Our starting design is a helical minibinder of 89 residues that rests its first and third helices against a DUF4926 domain-containing protein from Acidithiobacillus.

The target: MIQELDTVILVQDYPDRGLVKGELGAVVMVHDGGKAFEVEFVTLAGDTLGVLTLPADEVRPISTRDVPHVRVA

The starting design: ESLLQQAKRPLRRLRRLAAEPEPDVEEVLRTIREAKGKFGALFHELEREGRFSIEAEINFRAFLRAIRRAAKKSPEIARRAKEIMDSPN

Backbone model:
Amino acid sequence: MIQELDTVILVQDYPDRGLVKGELGAVVMVHDGGKAFEVEFVTLAGDTLGVLTLPADEVRPISTRDVPHVRVA
Amino acid sequence: ESLLQQAKRPLRRLRRLAAEPEPDVEEVLRTIREAKGKFGALFHELEREGRFSIEAEINFRAFLRAIRRAAKKSPEIARRAKEIMDSPN
Repeated sequence: MIQELDTVILVQDYPDRGLVKGELGAVVMVHDGGKAFEVEFVTLAGDTLGVLTLPADEVRPISTRDVPHVRVA
Repeated sequence: ESLLQQAKRPLRRLRRLAAEPEPDVEEVLRTIREAKGKFGALFHELEREGRFSIEAEINFRAFLRAIRRAAKKSPEIARRAKEIMDSPN
């Protein structure tokens, strides 16, 4: 079960917010018993790229099998 | 329970306190000390193992943001939180 401060991954692009599939974010709030999450996306420097409220099926938890990839915002 | 999960607990508590209009100063400071200790243990272990954890980095920055938010509530929190964070370890 995804909880506050868990790291999650975007499963799709959000071009109107400048975010892409694969972005890492921290859950800052759990809504509707886990049906939606408020997620903050940050750069390595700690700047906030955006905060989105997302349905649970539009994120996934980070996995130990994930290979990190970087992009310049 | 992993060290990261141990650090998340006091961090969650601090985030709740920082959201209150007038948080209890001593509870905030106690929670900051606890979180600092847990993050210190986490990063010490990662360093010892030669590992990098993006999740640890993300949560530590969330910790720093929660401190700043709490510090905006009270000059006493701001001053004493800085003393805690500037201390060795």

However reasonable they look, the structures and binding effects here are all computed, not measured.

On binder helix 1, K8, L11, R12 and R15 gather around target L5. K8 also forms a salt bridge with target D6, while R15 and R16 pair with target E4. On helix 3, I54 lies against target L24 and E55 against target T7, near the like charge of target D6. Binder N59 and R61 hydrogen-bond to the target backbone at L5 and L44 respectively, and binder R65 pairs with target E40. Every swap is made in the binder and judged against the working design, the best so far.

We begin with R61→A/A62→V, and predicted affinity is much higher. A61 gives up the backbone hydrogen bond but nestles against target L44, V62 grazes target L5, A26 and V42, and binder R65 settles onto target V42, G46 and T48. Removing the long arginine may let the helix sit closer, though either swap could be responsible. This becomes the working design.

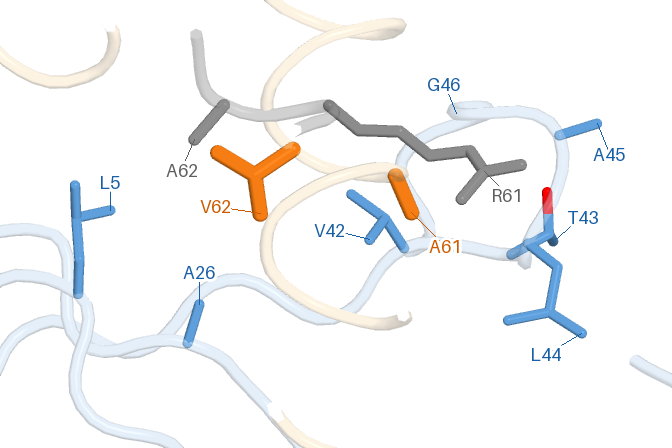
R61→A/A62→V near target L5, A26, V42 and L44, with old side chains in gray, new ones in orange and target residues in blue. Here and below, any dashes link polar atoms that lie close in one sampled model; the text counts only contacts that most of the models share.

Next, A61→M/V62→I is predicted to be very damaging. M61 still meets target L44 and I62 reaches target L5, but binder R65 loses the packing it had just gained. The extra bulk may prop the helix away.

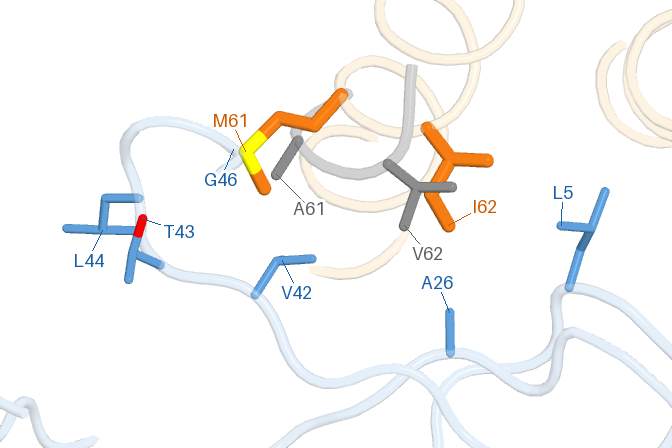
A61→M/V62→I beside target L5, A26, V42 and L44.

R15→E/V62→F is expected to hurt badly. No reliable bound arrangement emerges, so we have no new contacts to read. R15 had paired with target E4 and touched target V28; a glutamate there plausibly meets repulsion, and the phenylalanine may add crowding.

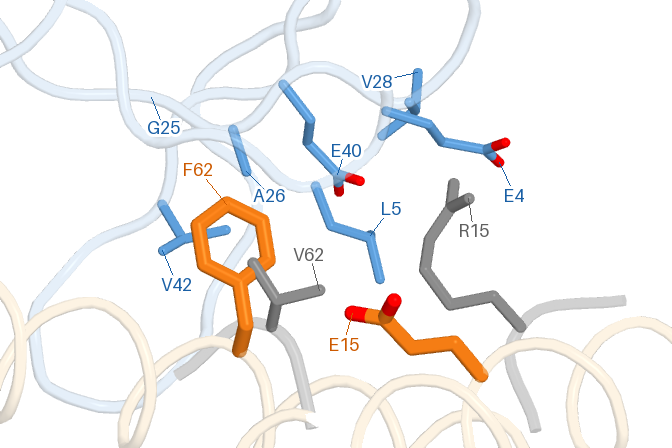
R15→E/V62→F with target E4, L5, V28 and V42.

With A61→Q/R65→N, predicted affinity is much lower. Q61 hydrogen-bonds to the backbone of target G46, and N65 to target E40 and T48. Yet salt bridges disappear between binder R65, R16 and R68 and target E40, E4 and D47 respectively. The new bonds apparently cannot make up the loss.

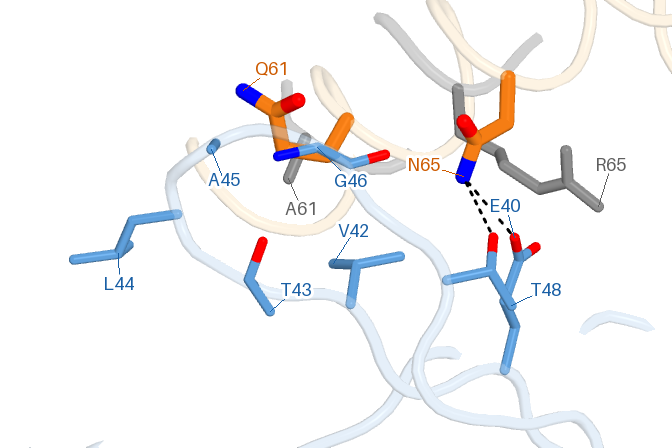
A61→Q/R65→N facing target E40, V42, G46 and T48.

The step R12→N/R68→L is predicted to be damaging. N12 keeps target L5 but lets go of target E4. R68 had bonded to the target backbone at A45 and G46 and paired with target D47, whereas leucine, with no polar group to offer, only skims that loop.

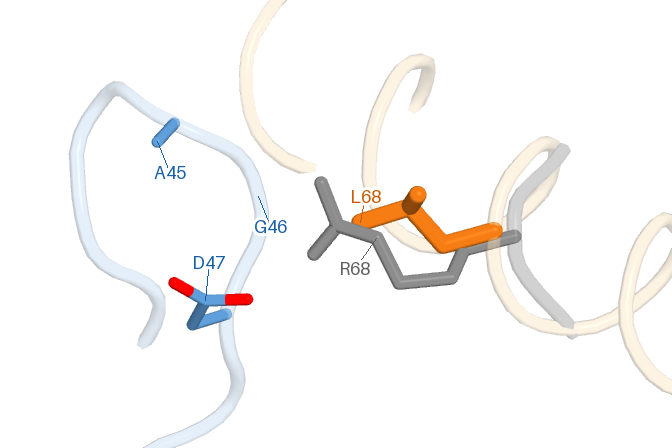
R68→L beside target A45, G46 and D47.

E55→Q/R65→H is predicted to be tolerated, with essentially no change. Q55 removes the like charge near target D6 and reaches target I62, while H65 trades the salt bridge to target E40 for a backbone hydrogen bond at target G46. Gains and losses may cancel, and the working design stays.

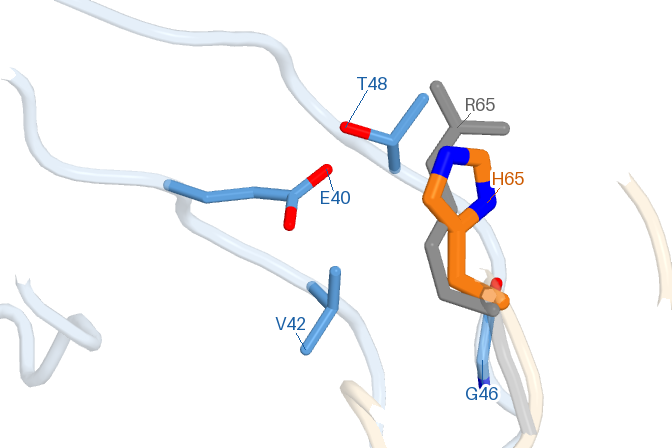
R65→H among target E40, V42, G46 and T48.

For R12→D/R65→K, predicted affinity is far lower. D12 loses arginine's packing against target E4 and L5 and puts a negative charge beside that glutamate, a likely penalty. K65 preserves the bridge to target E40 but no longer touches target V42 or T48.

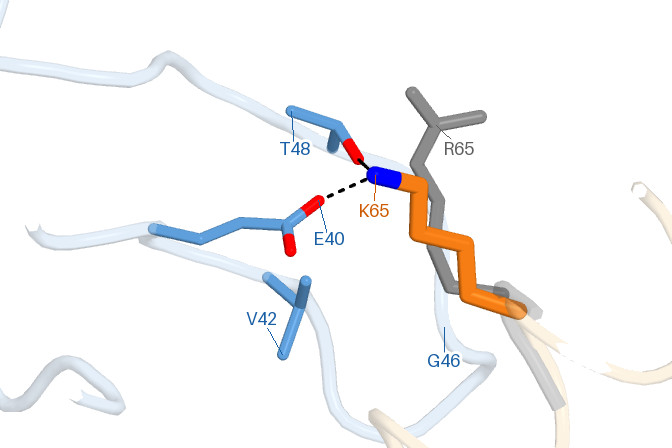
R65→K with target E40, V42, G46 and T48.

Now take L11→V/R15→L, which is expected to hurt considerably. V11 still contacts target L5, but L15 cannot pair with target E4 and only brushes target L5 and V28. Losing a positive charge by this acidic patch is a plausible cause, though the shorter V11 may contribute.

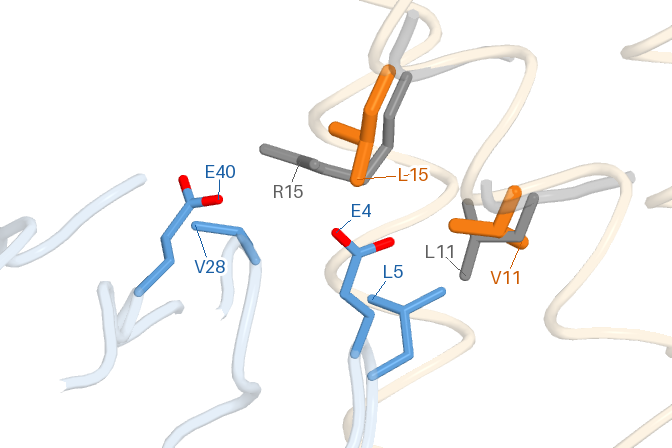
L11→V/R15→L near target E4, L5, V28 and E40.

Predicted affinity is lower with K8→R/N59→L. R8 reproduces lysine's contacts with target L5 and D6, while L59 forfeits the hydrogen bond to the backbone of target L5. That points toward the missing amide, without isolating it.

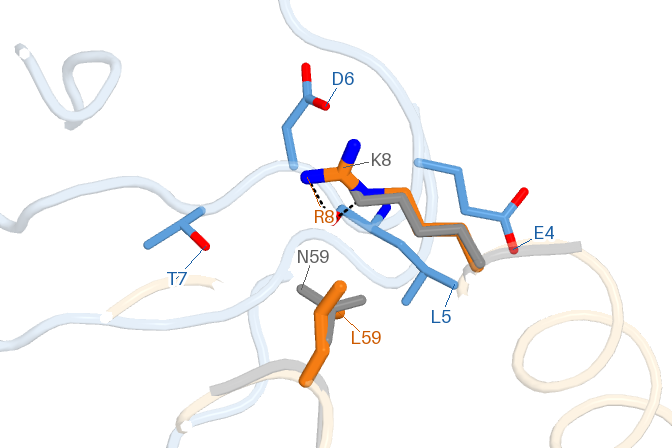
K8→R/N59→L alongside target E4, L5, D6 and T7.

K8→L/V62→F is predicted to be severely damaging. L8 loses both the salt bridge to target D6 and the backbone bond to target L5. F62 spreads across target G25, A26, E40 and V42, but binder L11, R12 and R15 each lose a packing partner. The ring may make room for itself at helix 1's expense.

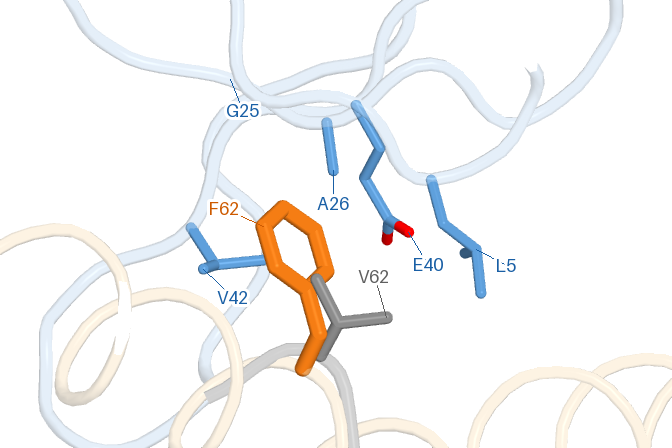
V62→F amid target L5, G25, A26, E40 and V42.

When we try K8→Y/L11→N, predicted affinity is much lower. Y8 holds on to target L5, backbone bond included, but has no charge to pair with target D6. N11 makes no lasting contact, as we might expect of a polar side chain facing a leucine.

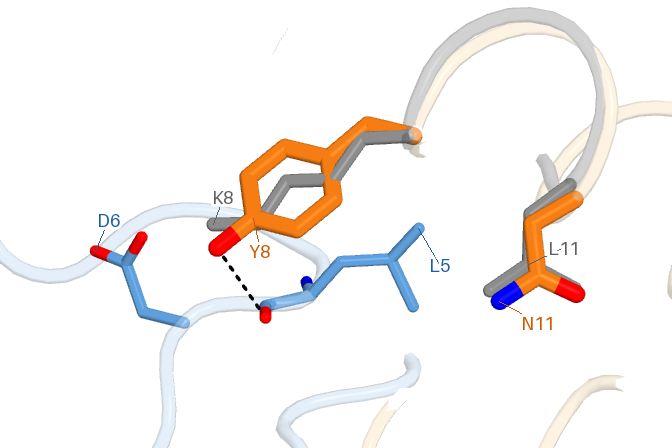
K8→Y/L11→N next to target L5 and D6.

L11→V/L64→H is expected to hurt. V11 again keeps target L5, but where L64 lay against target A45, histidine hardly makes contact. Poorer nonpolar packing at either site could explain the result.

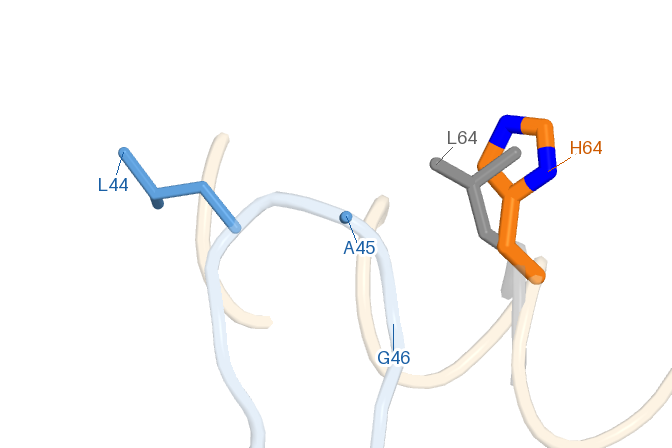
L64→H by target L44, A45 and G46.

The step R65→V/R68→K is predicted to be advantageous. V65 fits against target V42, G46 and D47, and K68 retains arginine's backbone bonds and its bridge to target D47. Target E40 loses binder R65 but pairs with binder R69 instead, while binder V62 and L64 gain packing on target V42 and G46 respectively. A compact side chain seems to suit this spot when a neighbour supplies the charge. We carry both swaps forward.

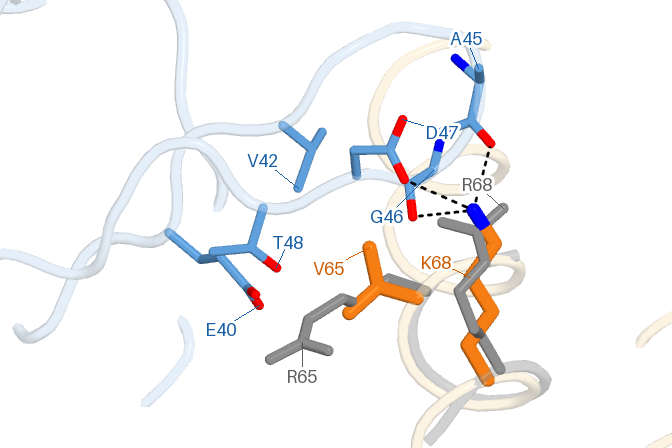
R65→V/R68→K facing target E40, V42 and A45 through T48.

Against this new working design, R12→V/V65→H has lower predicted affinity. V12 still touches target E4 and L5, and H65 adds hydrogen bonds to target E40 and G46, but the packing just gained by binder V62 and L64 is gone. Histidine's bulk or the lost charge at position 12 could be the cost.

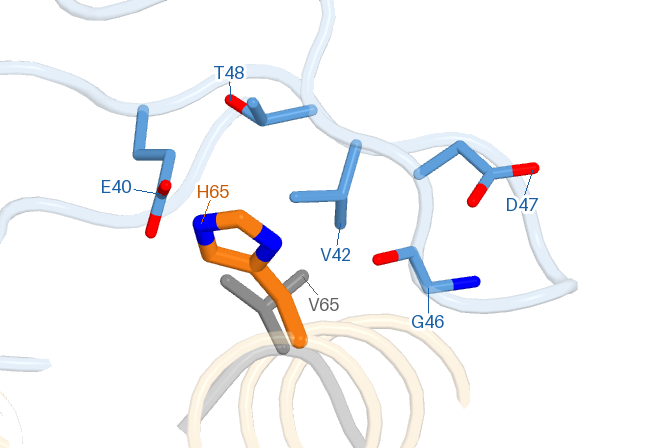
V65→H near target E40, V42, G46, D47 and T48.

H44→A/V65→A is expected to help. Binder position 44, on helix 2, has no stable target contact before or after, and A65 touches only target G46. Binder L64 shifts to target A45 and binder K68 leans onto target G46, while binder V62 loses its packing and binder E55 a hydrogen bond. These contacts do not clearly explain the gain. Both swaps enter the working design.

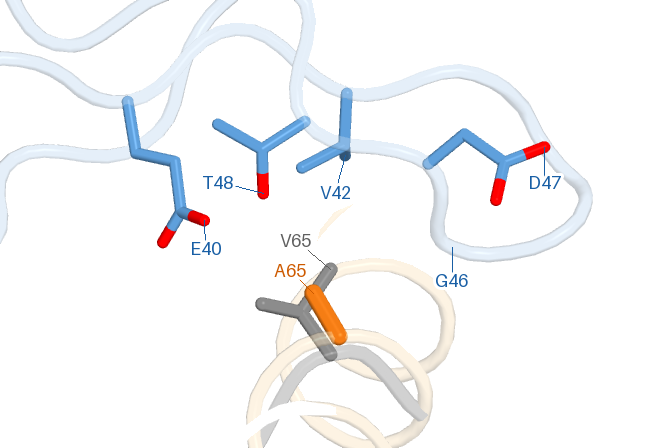
V65→A with target E40, V42, G46, D47 and T48.

With R12→V/A65→T, predicted affinity is lower. V12 contacts target E4 and L5, and T65 hydrogen-bonds to target E40 while touching target V42, G46 and D47. The richer contacts do not account for the drop; the lost positive charge near target E4 is one possibility.

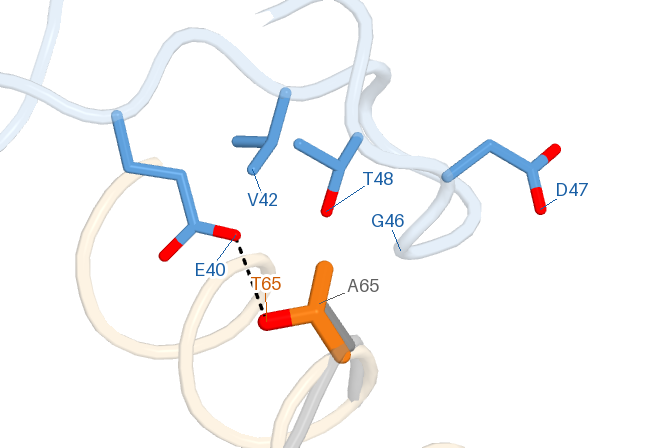
A65→T beside target E40, V42, G46, D47 and T48.

The best design overall therefore carries H44→A/R61→A/A62→V/R65→A/R68→K. Its predicted affinity is much higher than that of the starting design, and its interface is modelled with confidence.

Its sequence: ESLLQQAKRPLRRLRRLAAEPEPDVEEVLRTIREAKGKFGALFAELEREGRFSIEAEINFAVFLAAIKRAAKKSPEIARRAKEIMDSPN

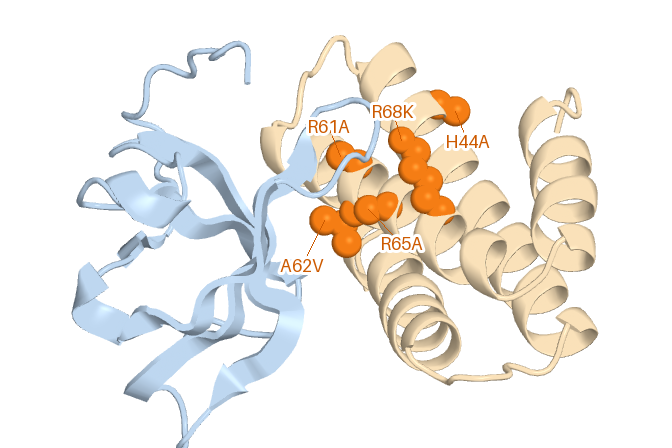
The whole final complex, with the target in pale blue, the binder in pale orange and side chains that differ from the start as orange spheres.

So what does this target want? On binder helix 1, the predictions favor positive side chains at 8, 12 and 15, facing target D6, E4 and E40, with leucine at 11 against target L5. On helix 3, they favor keeping I54 and I58 against target L24, N59 for the backbone of target L5, and L64 against target A45. Where the helix crosses target V42 through G46, they favor small side chains: alanine at 61 and 65, with valine at 62. Just beyond, binder K68 and R69 supply the charge for target D47 and E40.

The predictions argue against acidic or neutral replacements for those helix 1 charges, bulk at 61 and 62, and leucine at 59 or 68, where a polar group meets the target backbone. Because the swaps come in pairs, each single-position preference is an inference. Together they suggest a close, nonpolar fit bordered by positive charge, and caution against assuming that an added hydrogen bond will raise predicted affinity.